# Editing a minibinder against an Aeromonas LprI domain protein

The starting design is a 63-residue minibinder, two helices joined by a loop. Its target is a lysozyme inhibitor LprI N-terminal domain-containing protein from Aeromonas.

Target sequence: MKGLVLGAVLAVCTGTAWGQQLSNKYPNGIDYVESYDARYCAMVAHQANVTMKLRLFYGESRAKALEAARREIDWSAESGDNLAATNGLIRVRLIHEAYQKPLPGSDEGKSQLVNEFESSVMKRCLGRS

Starting binder sequence: SKLERYERQVEDTFAALEALLGSGENPLGPDFKRRFRELVRQLEVADNKAYNEQQRLRAEAGQ

Modelled complex:
Amino acid sequence: MKGLVLGAVLAVCTGTAWGQQLSNKYPNGIDYVESYDARYCAMVAHQANVTMKLRLFYGESRAKALEAARREIDWSAESGDNLAATNGLIRVRLIHEAYQKPLPGSDEGKSQLVNEFESSVMKRCLGRS
Amino acid sequence: SKLERYERQVEDTFAALEALLGSGENPLGPDFKRRFRELVRQLEVADNKAYNEQQRLRAEAGQ
Repeated sequence: MKGLVLGAVLAVCTGTAWGQQLSNKYPNGIDYVESYDARYCAMVAHQANVTMKLRLFYGESRAKALEAARREIDWSAESGDNLAATNGLIRVRLIHEAYQKPLPGSDEGKSQLVNEFESSVMKRCLGRS
Repeated sequence: SKLERYERQVEDTFAALEALLGSGENPLGPDFKRRFRELVRQLEVADNKAYNEQQRLRAEAGQ
């Protein structure tokens, strides 16, 4: 993954605020926005899994999750790093979606919601061409 | 409804941020930084409104 850091993470989701237009402006010429591969989408889906696990099993508040994403966004604005800005925006969108789901009443329900959320993000990412 | 409006504001603000990031404008330029910060602030406001309204609706529905 680190070997793909400059190129692969610029890919965006079709029809969402995940930024289909971001690839056209990255100066290194690496443009995978219009070419979603399974590796990139697995990374985004894994972030969805982590976001929901932190909420449901580790008790992370929505405010704390957003604060972390905000720090990444603020840092990217100061450095002019559009890749970091994109990553921060993806985190905000995942937090927005995750914290709107009703809280399950059981650990089994929590695990199911984590898996369903991850799978839905994966499907949306892969279906964006 | 209020929730539909707030969710639309969230989506519109995401789209504007993506358009700015994909614009080709210099991200170190003062105009770019000003616009980016304003849009991030708008996103936070819209996201909070959508979340609060969703929680209010759930409380009314007994969820």

The binder lies against a mostly helical surface. On helix 1, Phe14, Leu17 and Leu21 cover the target from Asn82 to Arg93, while Glu7 and Glu11 make polar contacts. The loop rests on target Gly80. Helix 2 runs past target Ala77, Ile73, Arg70 and Arg62 to reach Tyr99, Gln100 and Pro102.

All structures and binding outcomes here are computed predictions, untested by experiment. Each trial edits the best binder so far, called the reference, and is judged against it.

Trial 1. The edits are G22S/L28K/R41D/N48D. Binder Gly22 and Arg41 have no stable contacts, Leu28 rests on target Gly80, and Asn48 hydrogen-bonds to target Arg62. The predicted interaction benefits, and the variant becomes the reference. In a shifted pose, Asp41 and Asp48 form salt bridges with target Arg70 and Arg62, respectively, and binder Val40 settles against Arg70. Lys28 only grazes the target, and Ser22 stays clear. Matching acids to the two arginines probably helps, although no edit is tested alone.

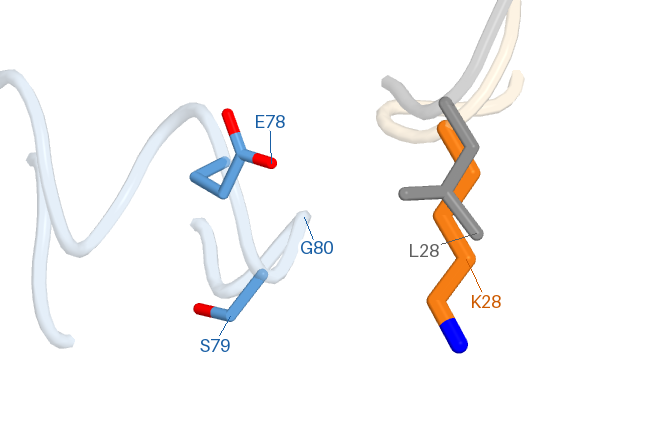
L28K beside target Glu78, Ser79 and Gly80, with the old side chain gray, the new one orange and target residues blue. Here and below, any dashes link polar atoms that lie close in one sampled model; the text goes by what most predictions agree on, which may be fewer bonds.

Trial 2. In V10I/E18V/E44R, Val10 starts against target His96, Glu18 brushes target Gly3, Gly7 and Arg93, and Glu44 pairs with target Arg70. The predicted effect on binding is a large reduction. No reliable pose emerges, so the new contacts are unknown. Charge reversal at position 44 is a likely cause, since it would replace a salt bridge with repulsion.

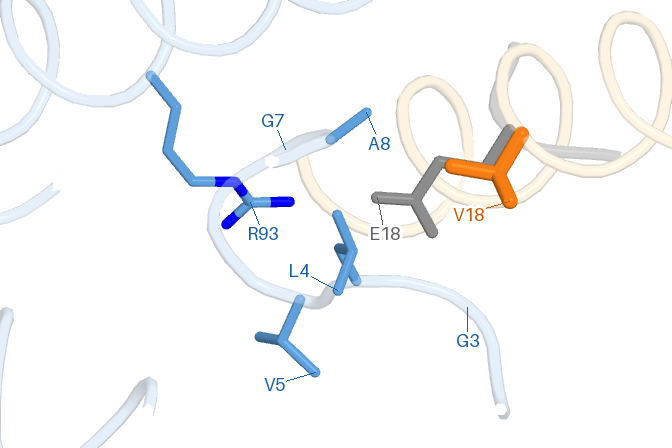
E18V overlaid on the reference pose, near target Gly3, Gly7 and Arg93.

Trial 3. F14K/L43N/E44Q replaces Phe14, which lies across target Leu89, Val92 and Arg93; Leu43, which touches target Val92; and Glu44, the partner of target Arg70. The modelled consequence is greatly weakened binding. The complex cannot be placed with confidence. Polar groups would face a hydrophobic patch, and glutamine lacks the charge for a salt bridge, so any of the three edits could contribute.

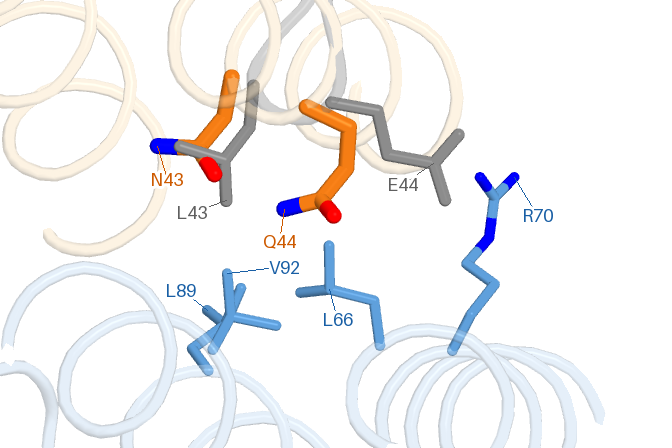
E44Q and L43N overlaid on the reference pose, with target Leu66, Arg70, Leu89 and Val92.

Trial 4. Next comes E7D/E11W/E18K/Q54F. Glu7 hydrogen-bonds to target His96 and Gln100, and Glu11 pairs with target Arg93. Glu18 lightly touches that arginine, as Gln54 does Gln100. In the model, the variant binds far less favorably than the reference. Its pose is uncertain. The shorter aspartate may not reach its partners, while Arg93 would lose an acidic partner and gain a positive neighbor.

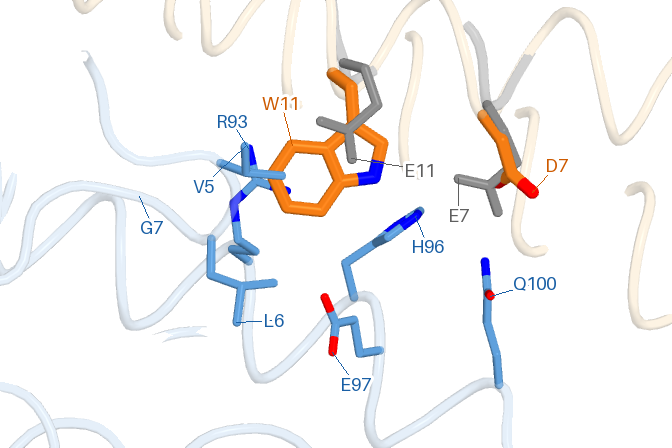
E11W and E7D overlaid on the reference pose, near target Arg93, His96 and Gln100.

Trial 5. P27Y/D47Y/D48E alters Pro27, which sits on target Gly80 and Asn82, and two aspartates paired with target Arg62. Asp47 also rests against target His96 and hydrogen-bonds to it. The prediction flags a possible large loss of affinity. No dependable arrangement is found. Two bulky rings may crowd the interface, and removing proline may loosen the loop.

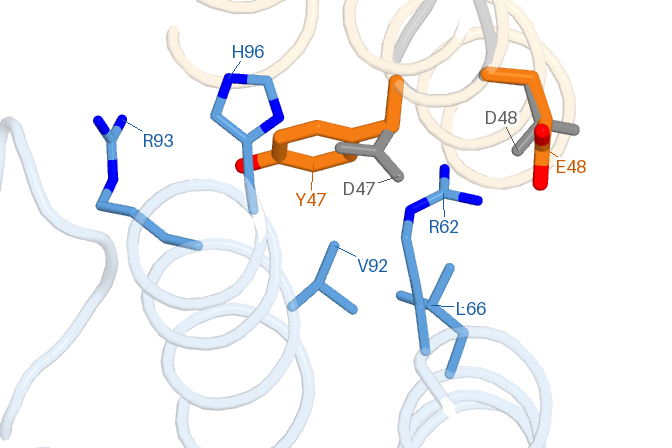
D47Y and D48E overlaid on the reference pose, with target Arg62, Val92 and His96.

Trial 6. F14W/L43D/D48E changes Phe14 and Leu43, both on the hydrophobic patch around target Val92, and lengthens the acid paired with target Arg62. Predicted binding trails far behind that of the reference. The model settles on no clear pose. Burying aspartate would be costly, and tryptophan may be too large. D48E also appears in trial 5, but its own effect remains unknown.

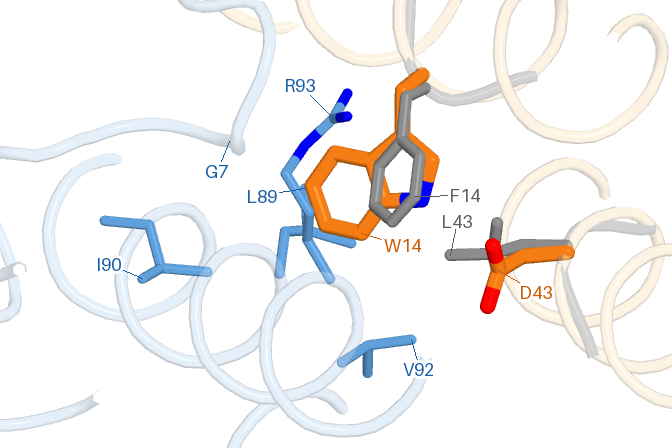
F14W and L43D overlaid on the reference pose, facing target Leu89, Val92 and Arg93.

Trial 7. The edits are P27E/K28R/Q54F. Pro27 lies on target Gly80 and Asn82, Lys28 skims target Ser79 and Gly80, and Gln54 just reaches target Gln100. The predicted interaction suffers greatly. There is no trustworthy pose to inspect. Losing the proline that may shape the loop is one explanation, though Q54F, shared with trial 4, is another.

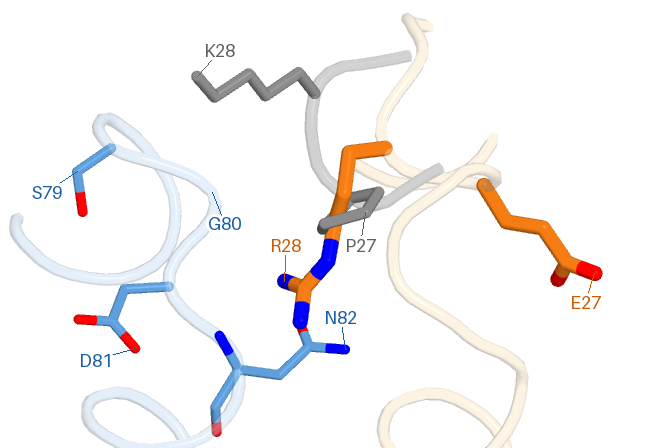
P27E and K28R overlaid on the reference pose, beside target Ser79, Gly80 and Asn82.

Trial 8. In E18G/R37A/Q54R, Glu18 and Gln54 begin with only glancing contacts, and Arg37 lies near the like charge of target Arg70. The computed effect on binding is an improvement, and all three edits join the reference. The pose shifts. Arg54 lies against target Gln100, while Gly18 and Ala37 graze target Ile30 and Arg70, respectively. Binder Lys28 now rests on target Gly80, and binder Phe36 trades target Ala85 for Leu89. Relieved repulsion and closer packing are both plausible contributors.

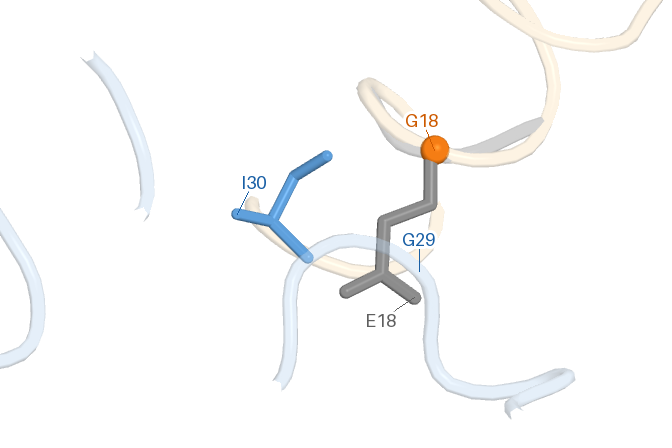
E18G near target Gly29 and Ile30, with the previous binder overlaid on the new pose.

Trial 9. D47L replaces an aspartate that forms a salt bridge with target Arg62 and a hydrogen bond with target His96. The predicted consequence is strengthened binding, and the edit is carried forward. Leu47 keeps a backbone hydrogen bond to Arg62 and lies against His96. Binder Val10 and Leu43 lose their contacts with target His96 and Val92. A suitably sized nonpolar group probably fits here better than a charge that must shed water, especially with binder Asp48 still serving Arg62.

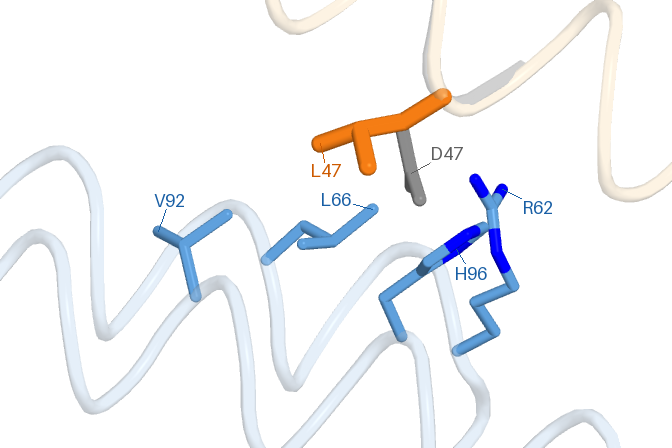
D47L among target Arg62, Leu66, Val92 and His96.

Trial 10. Y51I replaces the ring that lies against target Arg62 and Tyr99. In the model, this variant binds far less favorably than the reference. No convincing pose remains. Because the edit stands alone, the loss can be assigned to position 51. A broad aromatic face probably spans the arginine and tyrosine in a way that short, branched isoleucine cannot.

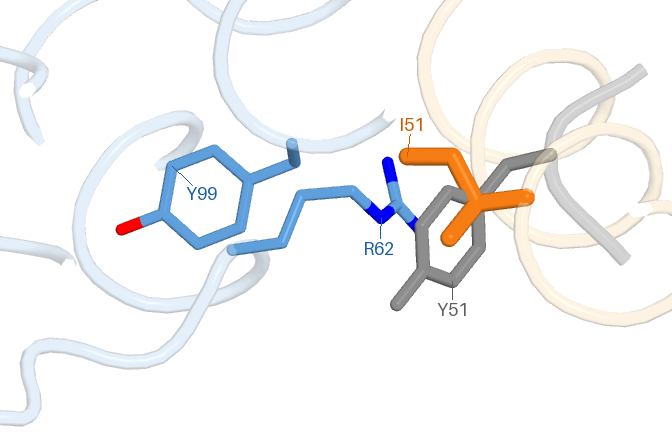
Y51I with target Arg62 and Tyr99.

Trial 11. E11K/L21K/K28V/R58F affects four contacts. Glu11 pairs with target Arg93, Leu21 and Lys28 rest on target Asn82 and Gly80, and Arg58 touches target Pro102 while hydrogen-bonding to the Gln100 backbone. The calculation flags a possible large drop in affinity. Lys11 has no lasting contact, Val28 only skims the target, and Phe58 keeps Pro102 but loses the hydrogen bond. Lys21 adds hydrogen bonds to target Asn82 and Thr86, which apparently cannot offset the losses.

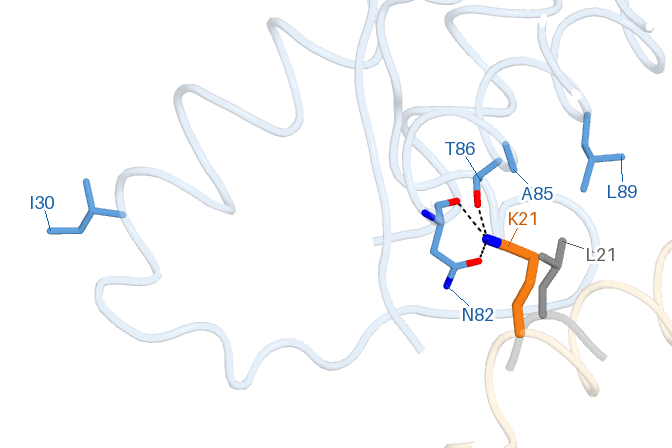
L21K among target Ile30, Asn82, Ala85, Thr86 and Leu89.

Trial 12. P27H/V40H/R54H puts histidine in place of Pro27, on target Gly80 and Asn82; Val40, on target Arg70; and Arg54, on target Gln100. Predicted binding falls behind that of the reference. In a shifted pose, His27 hydrogen-bonds to target Asn82 and the Ala77 backbone, His40 adds target Ile73, and His54 keeps Gln100. However, binder Phe14 loses target Ile30, and binder Lys33 loses its hydrogen bond to the target Glu78 backbone. The local gains may come at the expense of the overall fit.

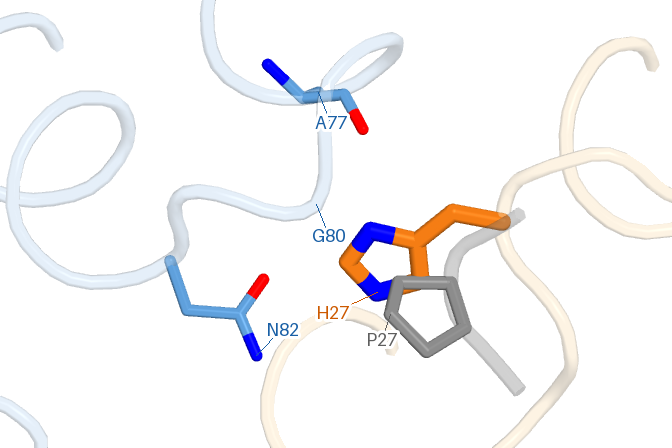
P27H beside target Ala77, Gly80 and Asn82.

Trial 13. In E11S/R54L/Q55R/R58P, Glu11 starts paired with target Arg93. Arg54 and Arg58 hold target Gln100 and Pro102, and Gln55 brushes target Tyr99. The modelled interaction suffers severely. The binder's placement is unresolved. Serine cannot keep the salt bridge, and proline may distort the end of helix 2.

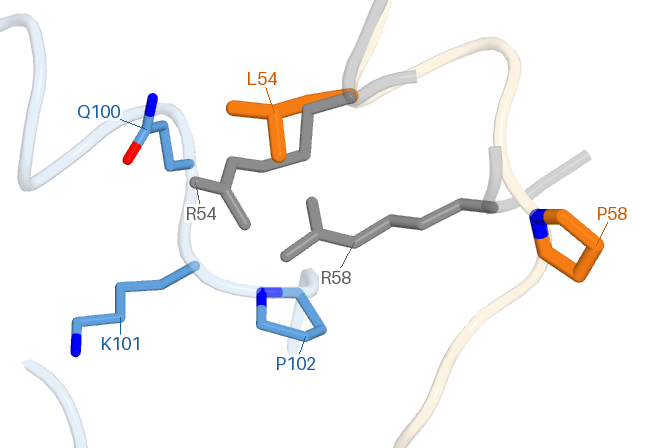
R54L and R58P overlaid on the reference pose, near target Gln100, Lys101 and Pro102.

Trial 14. G18H/Y51Q/R54S replaces Gly18, which skirts target Asn28, Gly29 and Ile30; Tyr51, on target Arg62 and Tyr99; and Arg54, on target Gln100. The expected effect on binding is a large reduction. His18 reaches target Leu89, while binder Phe14 loses Ile30. Gln51 stays on Arg62 and hydrogen-bonds to the Tyr99 backbone, and both Gln51 and Ser54 hydrogen-bond to Gln100. Together with trial 10, this suggests that new polar bonds are a poor substitute for the ring at position 51.

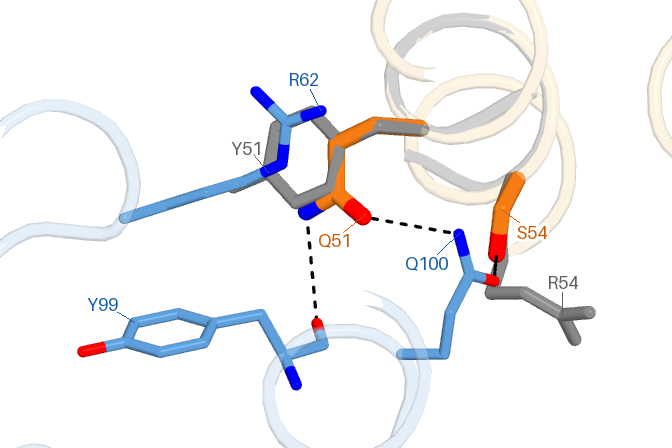
Y51Q and R54S with target Arg62, Tyr99 and Gln100, the previous binder overlaid on the new pose.

Trial 15. K2L/T13L/L57I changes three residues that have no persistent contact with the target. The predicted consequence is preserved binding, and the reference is retained. The replacements also stay clear of the target, which probably explains why the added hydrophobicity brings no benefit.

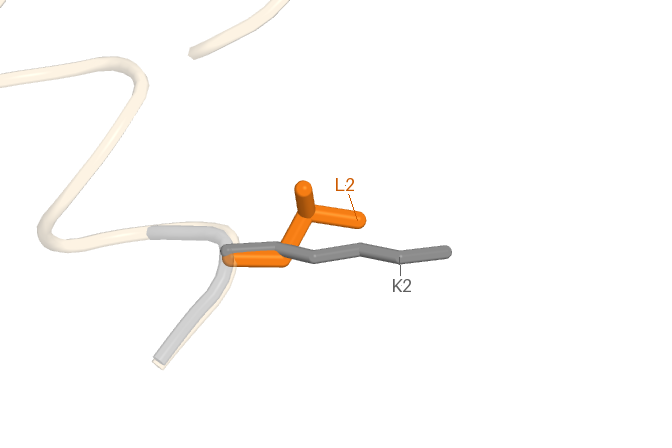
K2L, with no target residue close enough to be drawn.

Trial 16. Q55I replaces a glutamine that lightly touches target Tyr99. In the model, the variant binds about as favorably as the reference, which stays in place. Ile55 makes no stable contact, so the original touch seems to contribute little.

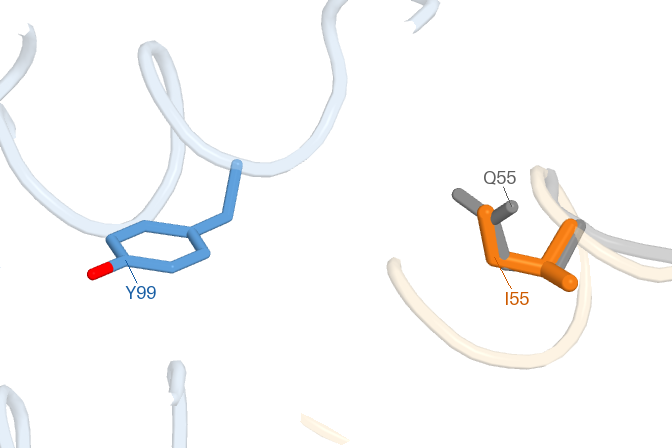
Q55I near target Tyr99.

Trial 17. R58K changes the residue that rests on target Pro102 and hydrogen-bonds to the target Gln100 backbone. The prediction indicates that affinity probably changes little, and the edit is not adopted. Lys58 keeps the hydrogen bond but leaves Pro102. That packing therefore appears dispensable when a long, positive hydrogen-bond donor remains.

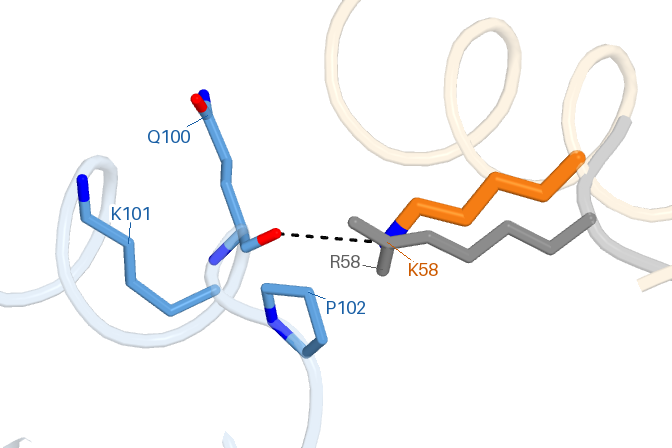
R58K with target Gln100, Lys101 and Pro102.

Trial 18. The edits are A15N/K28T/L47M/A50R. Ala15 has no regular contact, and Lys28 rests on target Gly80. Leu47 lies on target His96 with a backbone hydrogen bond to target Arg62, and Ala50 grazes His96. Predicted binding falls far short of that of the reference. The model offers no secure pose. A large, positive Arg50 could crowd His96 in an already basic region, but the other edits cannot be excluded.

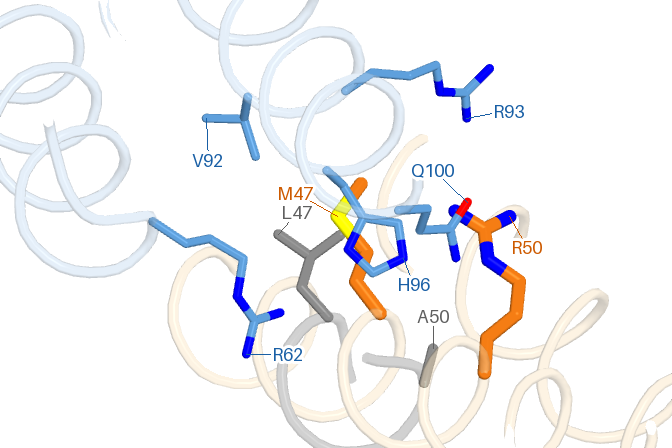
L47M and A50R overlaid on the reference pose, near target Arg62, Arg93, His96 and Gln100.

The best design overall comes from trial 9 and carries E18G/G22S/L28K/R37A/R41D/D47L/N48D/Q54R. Its interface is modelled with confidence, and it is predicted to bind far better than the starting design.

Final binder sequence: SKLERYERQVEDTFAALGALLSSGENPKGPDFKRRFAELVDQLEVALDKAYNERQRLRAEAGQ

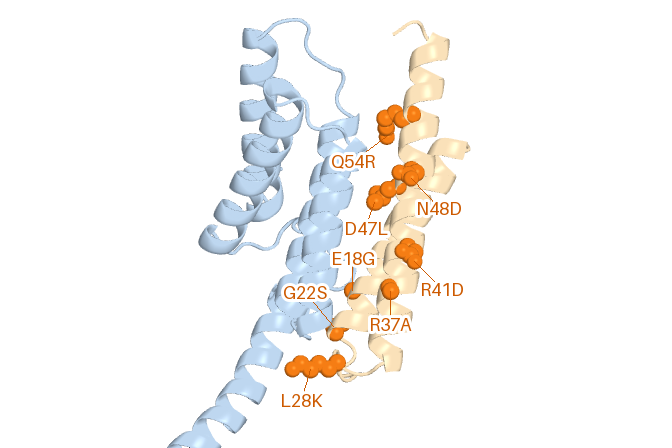
The final complex, with the target pale blue, the binder pale orange and side chains that differ from the start shown as orange spheres.

For this target, the predictions favor acidic side chains facing its arginines: Glu11 for target Arg93, Asp41 and Glu44 for target Arg70, and Asp48 for target Arg62. They also favor a hydrophobic center, with binder Phe14, Leu17 and Phe36 around target Leu89 and Phe36 extending to Ile73 and Ala77. These preferences are inferred from retained contacts and combined edits. Single edits give firmer support to leucine over aspartate at position 47, against target His96, and to the ring of Tyr51, against target Arg62 and Tyr99.

At one edge, the favored design keeps Leu21, Pro27 and Lys28 by target Gly80 and Asn82, with Lys33 paired to target Glu78. At the other, Glu7, Arg54 and either arginine or lysine at position 58 engage target Gln100. The predictions argue against placing positive charge by the target's arginines, putting polar groups on its hydrophobic patch, or removing Tyr51. Extra hydrogen bonds do not ensure better predicted binding when existing contacts are lost, and hydrophobic edits away from the interface bring no computed gain.